Designing an antibody Fv against Ret finger protein-like 4A

The target is Ret finger protein-like 4A, and the sequence used here may be just one domain of it. The site combines short strands and their adjoining loops near the start of the sequence with a loop near its end.

Target sequence: MTLDVDTAQNHLIISDDLLSVYYTPQKQDRKKCAERFHPSPCVLGSSRFTSGRHYWEVVVGTSKEWDIGICKESINRKKAIYLSEKNGFWTVGVRGKKVYSASTDPLTLLLVNPRLHRVGIFLDMLENSVSFWDLSDGSHIYTFLKIPDTDPFRPFFSPASSYPEGDQEQVLSICPVTNPGIFGIPVNPQ

Starting Fv: VH: EVQLQQSGPELVKPGASVKMSCKASGYTFTLDQMHWVKQKPGQGLEWIGFIQSKYGVKKYNEKFKGKATLTSDKSSSTAYMELSSLTSKDSAVYYCARLNYKYYRIDYWGQGTTLTVSS VL: DVLMTQTPLSLPVSLGDQASISCRSSQSLVYEGGNSLLEWYLQKPGQSPKLLIYKASNRFSGVPDRFSGSGSGTDFTLKISRVEAEDLGVYYCFQSLHLPFTFGGGTKLEIK

In silico complex, binder last:
């Protein structure tokens, strides 16, 4: 899995290996296309999920603002994004003053260890669920149940779009999975 | 504080290549970018490109694609620029300059490396 | 490419004069959040450029308060309230919003 540069909003920088994304005031010289988010600072993963079970990991580091998860491929990318199940987004994130939430209607507030560094995402299309795991201690974060099976899903990433405070790096990175856990509690990767 | 120390002057023949360096003190593995700028004698400043070494991001002014190659060595906090197929038009002072990610500004410049291309 | 036009190209002054330098961009330099990504540099003879002003109006650390930047969008001004001998040299504006990044042509501040 890599980041799909054709979907990346024009202020997002994608790393050379296509695994990391962050926001910059530098407006990237990318051609307009139907797949690109505008104006919301979002990017999709390259994977397209139509069936089965899928697992990936995201390093969120010390960032105070991000959203990650899945979305429907059919979402409207050309308007301001409101993250909700109704709008085709199944995400966990942190915005504002370290308030963690799931993209339900209304938002579900989450109790997450403030040392959260790495999130495991498990999409089970056989059980119509997507679950989120804190890989620093193996604890469960949230599970969406009864997700629709009518559209393909794409991995979804939205890094912070504000200037950092202090020495924070506001980067989201897709990480190699070393030992995927069928039970959704993988060991920390080496 | 950031200090950028550039390599010494170069006198080279046409057709050769040169690789100049910019060593940073106080610049570490961050989202900061190292920019390169050309100044011909008695002329203005021209942006060449940048490298962000932590994630391997490089951007070039189209004018310098094929002429300049930007690299870095994270372990020594050193950025490099190689100029190939040198002509007299490449004779200039070349500066490195740090773009600060946190404040989004180019705030520190190296002292410059003078390149003279002469037969 | 964004064209950065500075006026005047040469600005002869007497010490103690007020000086004003204009920079005009061919495209807006405003990004999300309302800041204009415009910088001012001074290059003294034989030296590298030094940052004076960033984001149109913010003085860099150690820059005297006789320097001020103003403007937004496409029109920017650098003012020096009382020119001192150490202020002589070439002033450049610079934009960092649109790739490729571009400098103005320079304004030489020199003694009459």
């Amino acid at each position: 899995m890599t980041l799909d540069v054709d979907t990346a909003q024009n202020h997002l920088i994608i790393s050379d290996d296509l695994l990391s994304v962050y926001y910059t005031p530098q407006k990237q010289d990318r051609k307009k296309c139907a797949e690109r988010f505008h104006p919301s600072p979002c990017v999709l993963g390259s994977s397209r999920f139509t069936s089965g079970r899928h697992y990936w990991e995201v390093v969120v580091g010390t960032s105070k603002e991000w959203d990650i998860g899945i979305c429907k491929e059919s979402i409207n990318r050309k308007k301001a994004i409101y993250l909700s199940e109704k709008n085709g987004f199944w995400t966990v994130g942190v915005r504002g003053k370290k308030v963690y939430s799931a993209s339900t209607d209304p938002l579900t507030l989450l109790l997450v260890n403030p040392r959260l560094h790495r999130v495991g995402i498990f999409l089970d299309m056989l059980e119509n669920s997507v679950s989120f795991w804190d890989l620093s201690d193996g604890s469960h974060i949230y599970t969406f149940l009864k997700i629709p099976d009518t559209d393909p899903f794409r991995p979804f990433f939205s890094p912070a779009s504000s200037y950092p405070e202090g020495d924070q790096e506001q980067v989201l990175s897709i990480c190699p999975v070393t030992n995927p856990g069928i039970f959704g509690i993988p060991v920390n990767p080496q | 504080e950031v200090q950028l120390q550039q390599s010494g002057p170069e006198l080279v023949k046409p057709g050769a290549s040169v690789k100049m360096s910019c060593k940073a003190s106080g610049y570490t593995f961050t989202l900061d970018q190292m920019h390169w700028v050309k100044q011909k004698p008695g002329q203005g400043l021209e942006w060449i490109g940048f490298i962000q070494s932590k994630y391997g991001v490089k951007k070039y002014n189209e004018k310098f694609k094929g002429k300049a190659t930007l690299t870095s060595d994270k372990s020594s906090s050193t950025a490099y620029m190689e100029l190939s197929s040198l002509t007299s038009k490449d004779s200039a002072v070349y500066y490195c300059a740090r773009l600060n990610y946190k404040y989004y500004r180019i705030d520190y410049w190296g002292q410059g490396t003078t390149l003279t291309v002469s037969s | 490419d964004v064209l950065m036009t500075q006026t005047p190209l040469s600005l002869p002054v007497s010490l103690g004069d007020q000086a004003s330098i204009s920079c005009r961009s061919s495209q807006s330099l405003v990004y999300e959040g309302g800041n204009s990504l415009l910088e001012w540099y001074l290059q003294k003879p034989g030296q590298s450029p030094k940052l004076l002003i960033y984001k149109a109006s913010n003085r860099f650390s150690g820059v005297p308060d006789r320097f001020s930047g103003s403007g937004s969008g496409t029109d920017f001004t650098l003012k020096i309230s009382r020119v001192e001998a150490e202020d002589l040299g070439v002033y450049y504006c610079f934009q960092s919003l649109h790739l490729p990044f571009t400098f103005g042509g320079g304004t030489k501040l020199e003694i009459k």

Binder residues are marked HC (heavy chain) or LC (light chain), and unmarked residues are the target's. Numbering is sequential along each chain and follows no antibody scheme. All structures here are modelled, so every binding effect is a prediction rather than a measurement.

In the starting design, the first incumbent, HC Gln33, HC Phe50, HC Tyr104 and LC Phe101 surround Gln26. HC Leu31 and HC Tyr101 rest on Tyr22, and HC Lys54 forms a salt bridge with Glu169.

1. Round 1 makes HC Y104W, and the predicted complex stays about as stable as before. In CDR-H3, HC Tyr104 lies against Pro25, Gln26 and Tyr163. Tryptophan keeps all three and reaches Thr24, but LC Glu32 loses its hydrogen bond to Tyr23. The gain and loss may cancel, and the incumbent keeps its tyrosine.

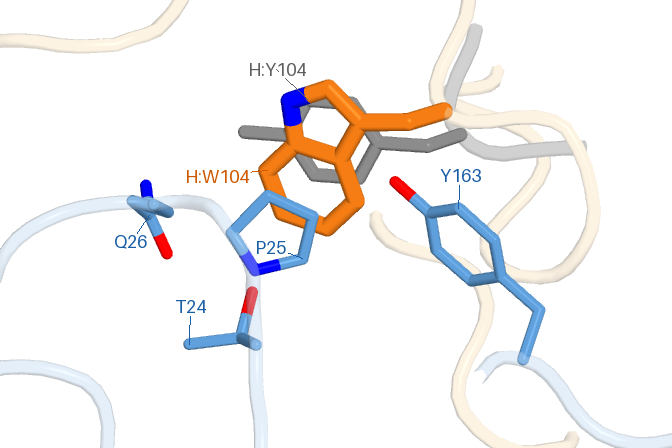
HC Y104W beside Thr24, Pro25, Gln26 and Tyr163, with the old side chain gray, the new one orange and the target's residues blue. Each close-up shows one of several predicted models, with close polar atoms joined by dashes; the description keeps to bonds found in a majority of the models.

2. In complex with the target, the variant with HC Y104I and LC Y31W is predicted to bind less favorably than the incumbent. Both tyrosines, the second in CDR-L1, originally touch Pro25, and the variant has no dependable pose. Branched isoleucine may fit poorly where a flat ring lay, or tryptophan may crowd the proline. The effects cannot be separated, and neither edit is kept.

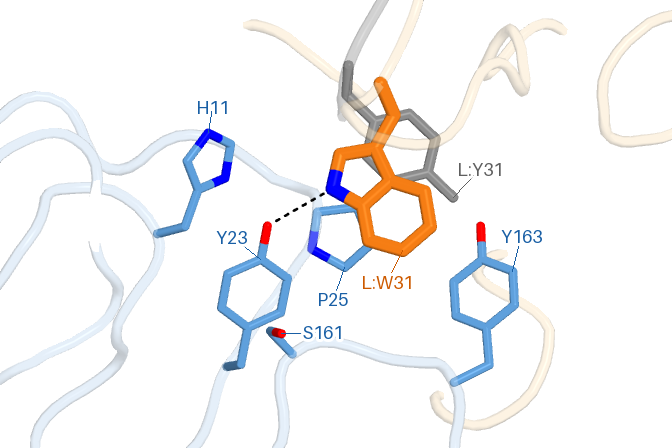
LC Y31W with His11, Tyr23, Pro25, Ser161 and Tyr163.

3. For the variant with HC L31R and LC L97W, predicted binding strength shrinks sharply. HC Leu31 in CDR-H1 sits against Tyr22, Glu169 and Val171, while LC Leu97 in CDR-L3 makes a main-chain hydrogen bond with Lys27. The variant cannot be placed with confidence. Arginine brings charge to a partly nonpolar patch and tryptophan adds bulk, so either could be responsible. Both are dropped.

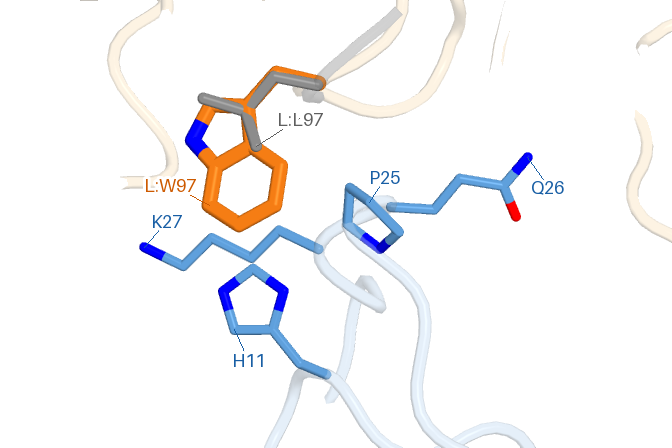
LC L97W near His11, Pro25, Gln26 and Lys27, with the variant laid onto the earlier design's pose.

4. As for LC L37A, the binder ends up binding worse in the model. This CDR-L1 leucine only grazes Pro25, and alanine makes no lasting contact. So small a loss hardly explains the result, though the leucine may also brace neighbouring binder loops. It stays.

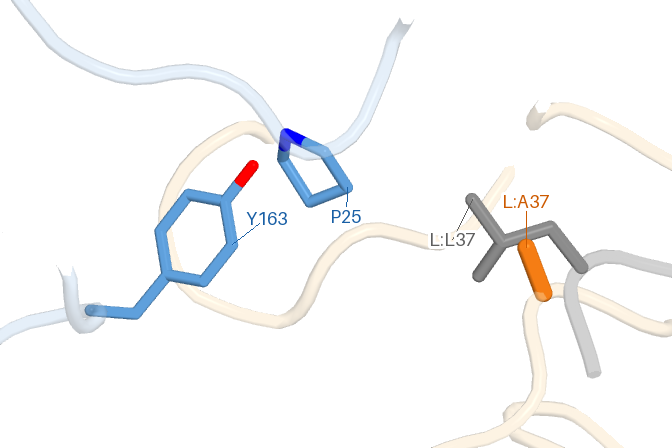
LC L37A with Pro25 and Tyr163.

5. By the model's reckoning, the variant with HC F29E and HC K59L is a far weaker binder than the incumbent. HC Phe29 has no stable contact with the target, HC Lys59 in CDR-H2 just brushes Gln28, and no reliable pose emerges after the edits. The contacts offer little explanation. A phenylalanine here usually anchors CDR-H1 from within, where a charge would be costly, but that edit is not tested alone. Both are discarded.

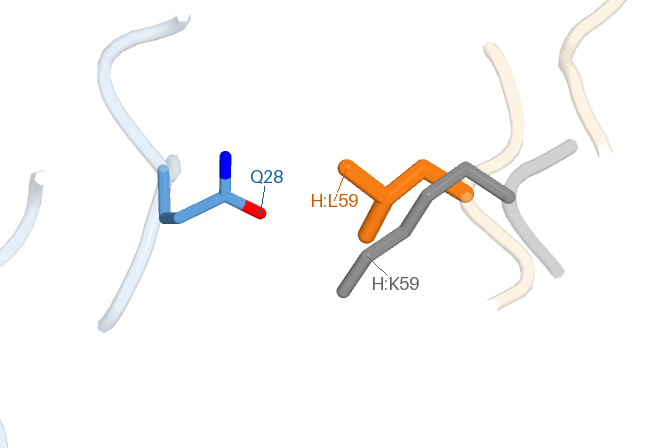
HC K59L next to Gln28.

6. Owing to HC Y55H, the modelled complex weakens greatly. HC Tyr55 in CDR-H2 covers Ser15, Ser20 and Val171, and its backbone hydrogen-bonds to that of Asp16. With histidine, the binding mode becomes uncertain. That backbone bond needs no particular side chain, so the smaller, more polar ring is perhaps a poor cover for this surface. The incumbent stands.

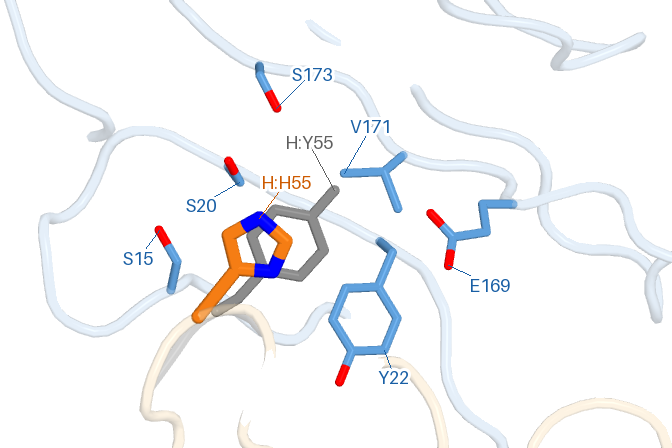
HC Y55H near Ser15, Ser20, Tyr22, Glu169, Val171 and Ser173, with the variant laid onto the earlier design's pose.

7. The LC L97S variant is computed to bind far less favorably than the incumbent. Serine could in principle keep the main-chain bond to Lys27, yet the model finds no convincing pose. The contacts alone do not account for this; leucine may help hold CDR-L3 in the shape that presents its backbone. It is retained.

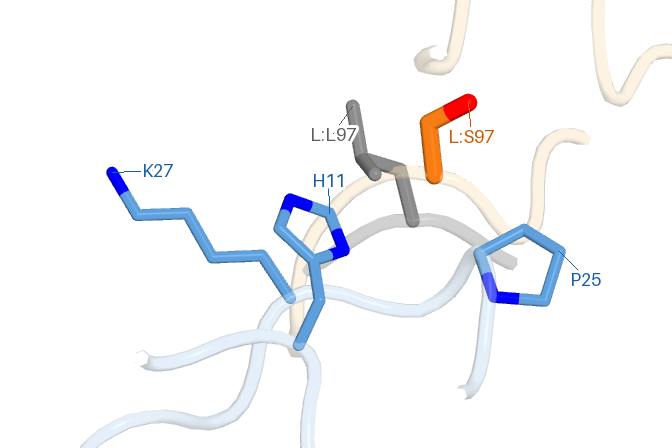
LC L97S with His11, Pro25 and Lys27.

8. For HC Y101Q, the computed strength of binding falls steeply. HC Tyr101 in CDR-H3 touches both Tyr22 and Pro164, bridging the two parts of the site. The glutamine variant has no well-defined pose, probably because a flexible amide cannot replace a broad ring against aromatic and proline surfaces. The edit is dropped.

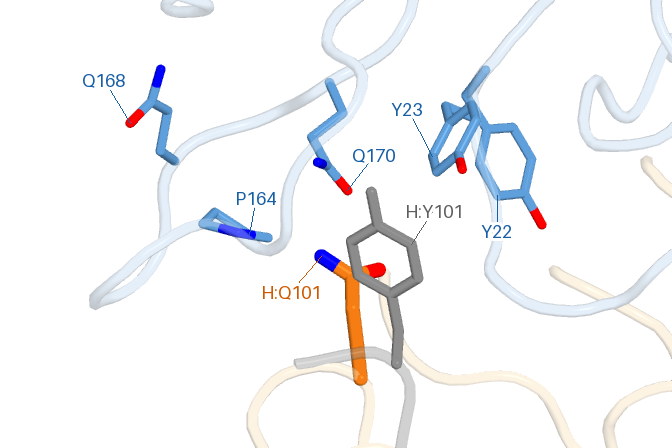
HC Y101Q among Tyr22, Tyr23, Pro164, Gln168 and Gln170.

9. With HC Y104S, the binder ends up with much worse predicted binding. Serine is too short to span Pro25, Gln26 and Tyr163 as the tyrosine does, and the pose becomes unreliable. Since tryptophan is tolerated, a large flat face seems to matter more here than a hydroxyl. The tyrosine remains.

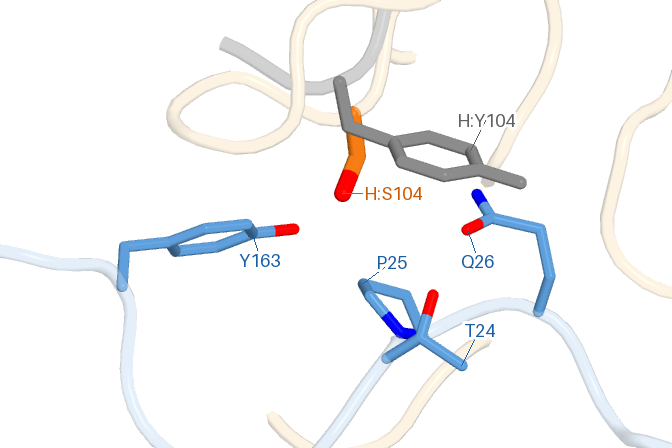
HC Y104S with Thr24, Pro25, Gln26 and Tyr163.

10. By the model's reckoning, HC L99R makes a far weaker binder than the incumbent. HC Leu99, at the base of CDR-H3, has only a glancing contact with Gln26, and the arginine variant gives no trustworthy placement. A long, charged side chain may disrupt the binder residues clustered around that glutamine. The edit is set aside.

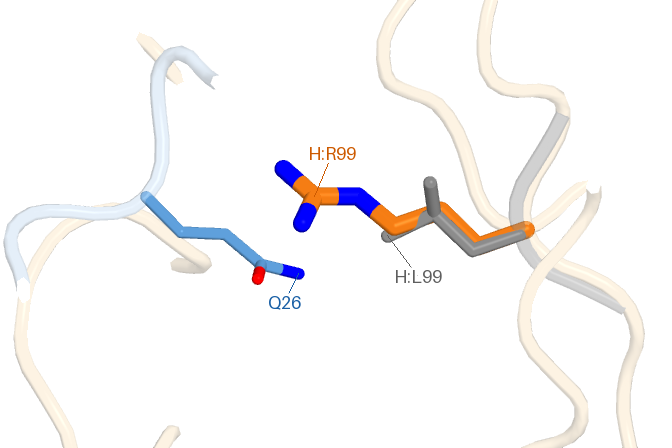
HC L99R near Gln26, with the variant laid onto the earlier design's pose.

11. Owing to HC Q52L and HC G56N together, the predicted complex strengthens. In CDR-H2, HC Gln52 only skims Tyr22, and HC Gly56 scarcely reaches Asp16. Leucine now packs against the Tyr22 ring, while asparagine lies against Asp16 and hydrogen-bonds to it. Each suits its partner chemically, though their shares of the gain are unknown. This variant becomes the incumbent.

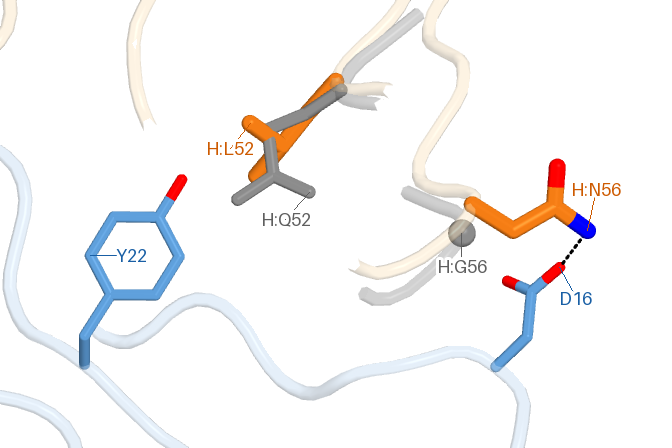
HC Q52L and HC G56N with Asp16 and Tyr22.

12. In complex with the target, the LC G33D variant is predicted to bind more favorably than the incumbent. The CDR-L1 glycine makes no consistent contact, whereas aspartate meets Tyr163 and forms a hydrogen bond, as suits a carboxylate beside a phenol. HC Tyr101 also gains a hydrogen bond to the backbone of Gln170. Both changes plausibly secure this target loop, and the edit is carried forward.

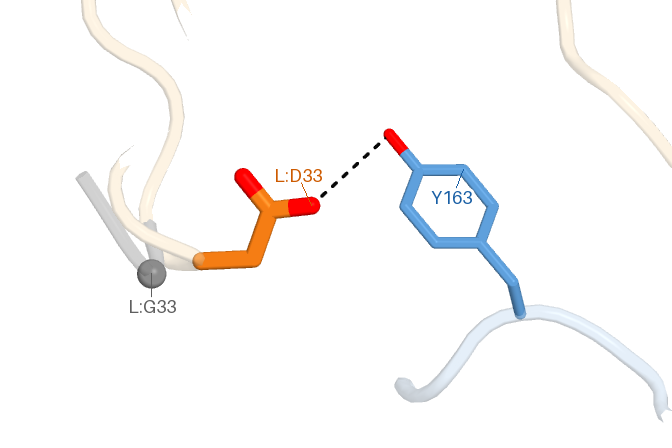
LC G33D beside Tyr163.

13. For the variant with HC Q33E and HC N56G, predicted binding strength drops a long way. HC Gln33 in CDR-H1 hydrogen-bonds to Gln26, and HC Asn56 to Asp16; the variant has no settled pose. Glycine gives up the side-chain contact with Asp16, while glutamate replaces a hydrogen-bond donor with a charge. Earlier incumbents manage with that glycine, which casts suspicion on the glutamate without isolating it. Neither edit is kept.

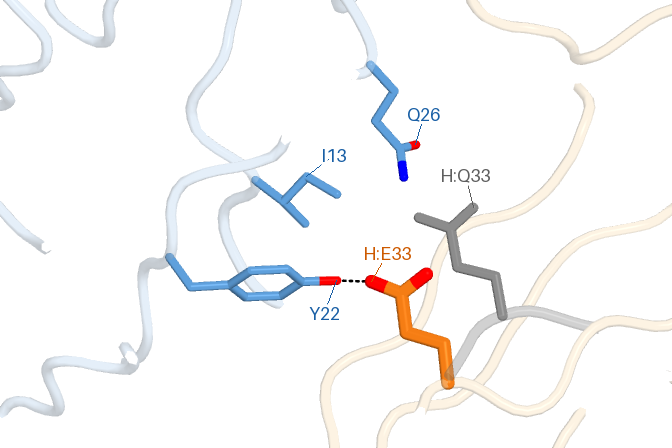
HC Q33E with Ile13, Tyr22 and Gln26.

14. As for HC Y55L, the binder ends up binding better in the model. Leucine keeps the Ser15 contact and the backbone bond to Asp16, and trades Ser20 and Val171 for Tyr22. HC Gln33 gains a hydrogen bond to Tyr22, and HC Tyr101 now touches Glu169. Taken with the histidine result, this suggests that nonpolar packing counts for more here than an aromatic ring, although leucine is tested with the newer CDR-H2 neighbours. The variant becomes the incumbent.

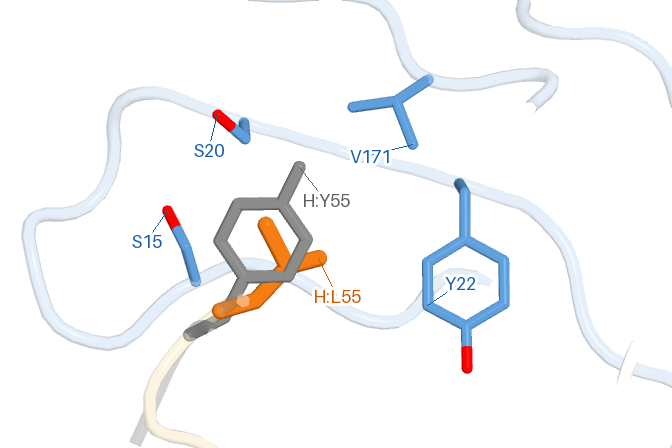
HC Y55L with Ser15, Ser20, Tyr22 and Val171.

The best design carries HC Q52L, HC Y55L, HC G56N and LC G33D. It is predicted to bind far better than the start, with a confidently modelled interface.

Final Fv: VH: EVQLQQSGPELVKPGASVKMSCKASGYTFTLDQMHWVKQKPGQGLEWIGFILSKLNVKKYNEKFKGKATLTSDKSSSTAYMELSSLTSKDSAVYYCARLNYKYYRIDYWGQGTTLTVSS VL: DVLMTQTPLSLPVSLGDQASISCRSSQSLVYEDGNSLLEWYLQKPGQSPKLLIYKASNRFSGVPDRFSGSGSGTDFTLKISRVEAEDLGVYYCFQSLHLPFTFGGGTKLEIK

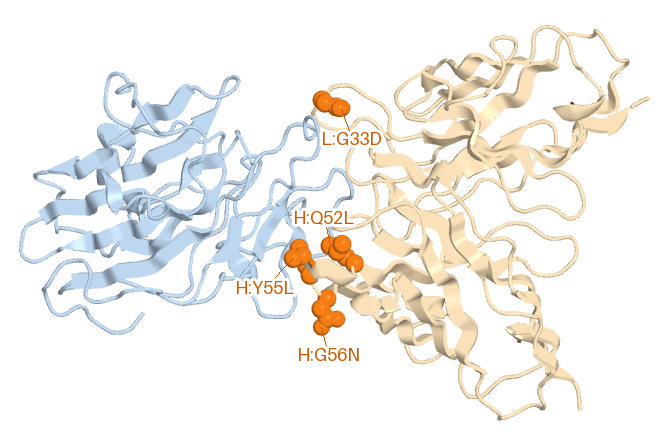
The whole final complex, with the target pale blue, the binder pale orange and the side chains that differ from the start as orange spheres.

Against this target, the predictions favor hydrophobic cover for Tyr22, supplied by leucines at HC 31, 52 and 55 and by HC Tyr101, which also reaches Pro164. Pro25 and Gln26 appear to want a large aromatic at HC 104, with HC Phe50, LC Tyr31 and LC Phe101 alongside and a neutral amide at HC 33. The favored polar pairings are HC Asn56 with Asp16, LC Asp33 with Tyr163 and HC Lys54 with Glu169, plus backbone bonds from HC 55 to Asp16 and LC 97 to Lys27.

The predictions argue against smaller polar replacements at HC 55, 101 and 104 or LC 97, against trimming LC Leu37 and against arginine at HC 99. New charges at HC 29, 31 and 33 are also suspect, though each is seen only alongside another edit.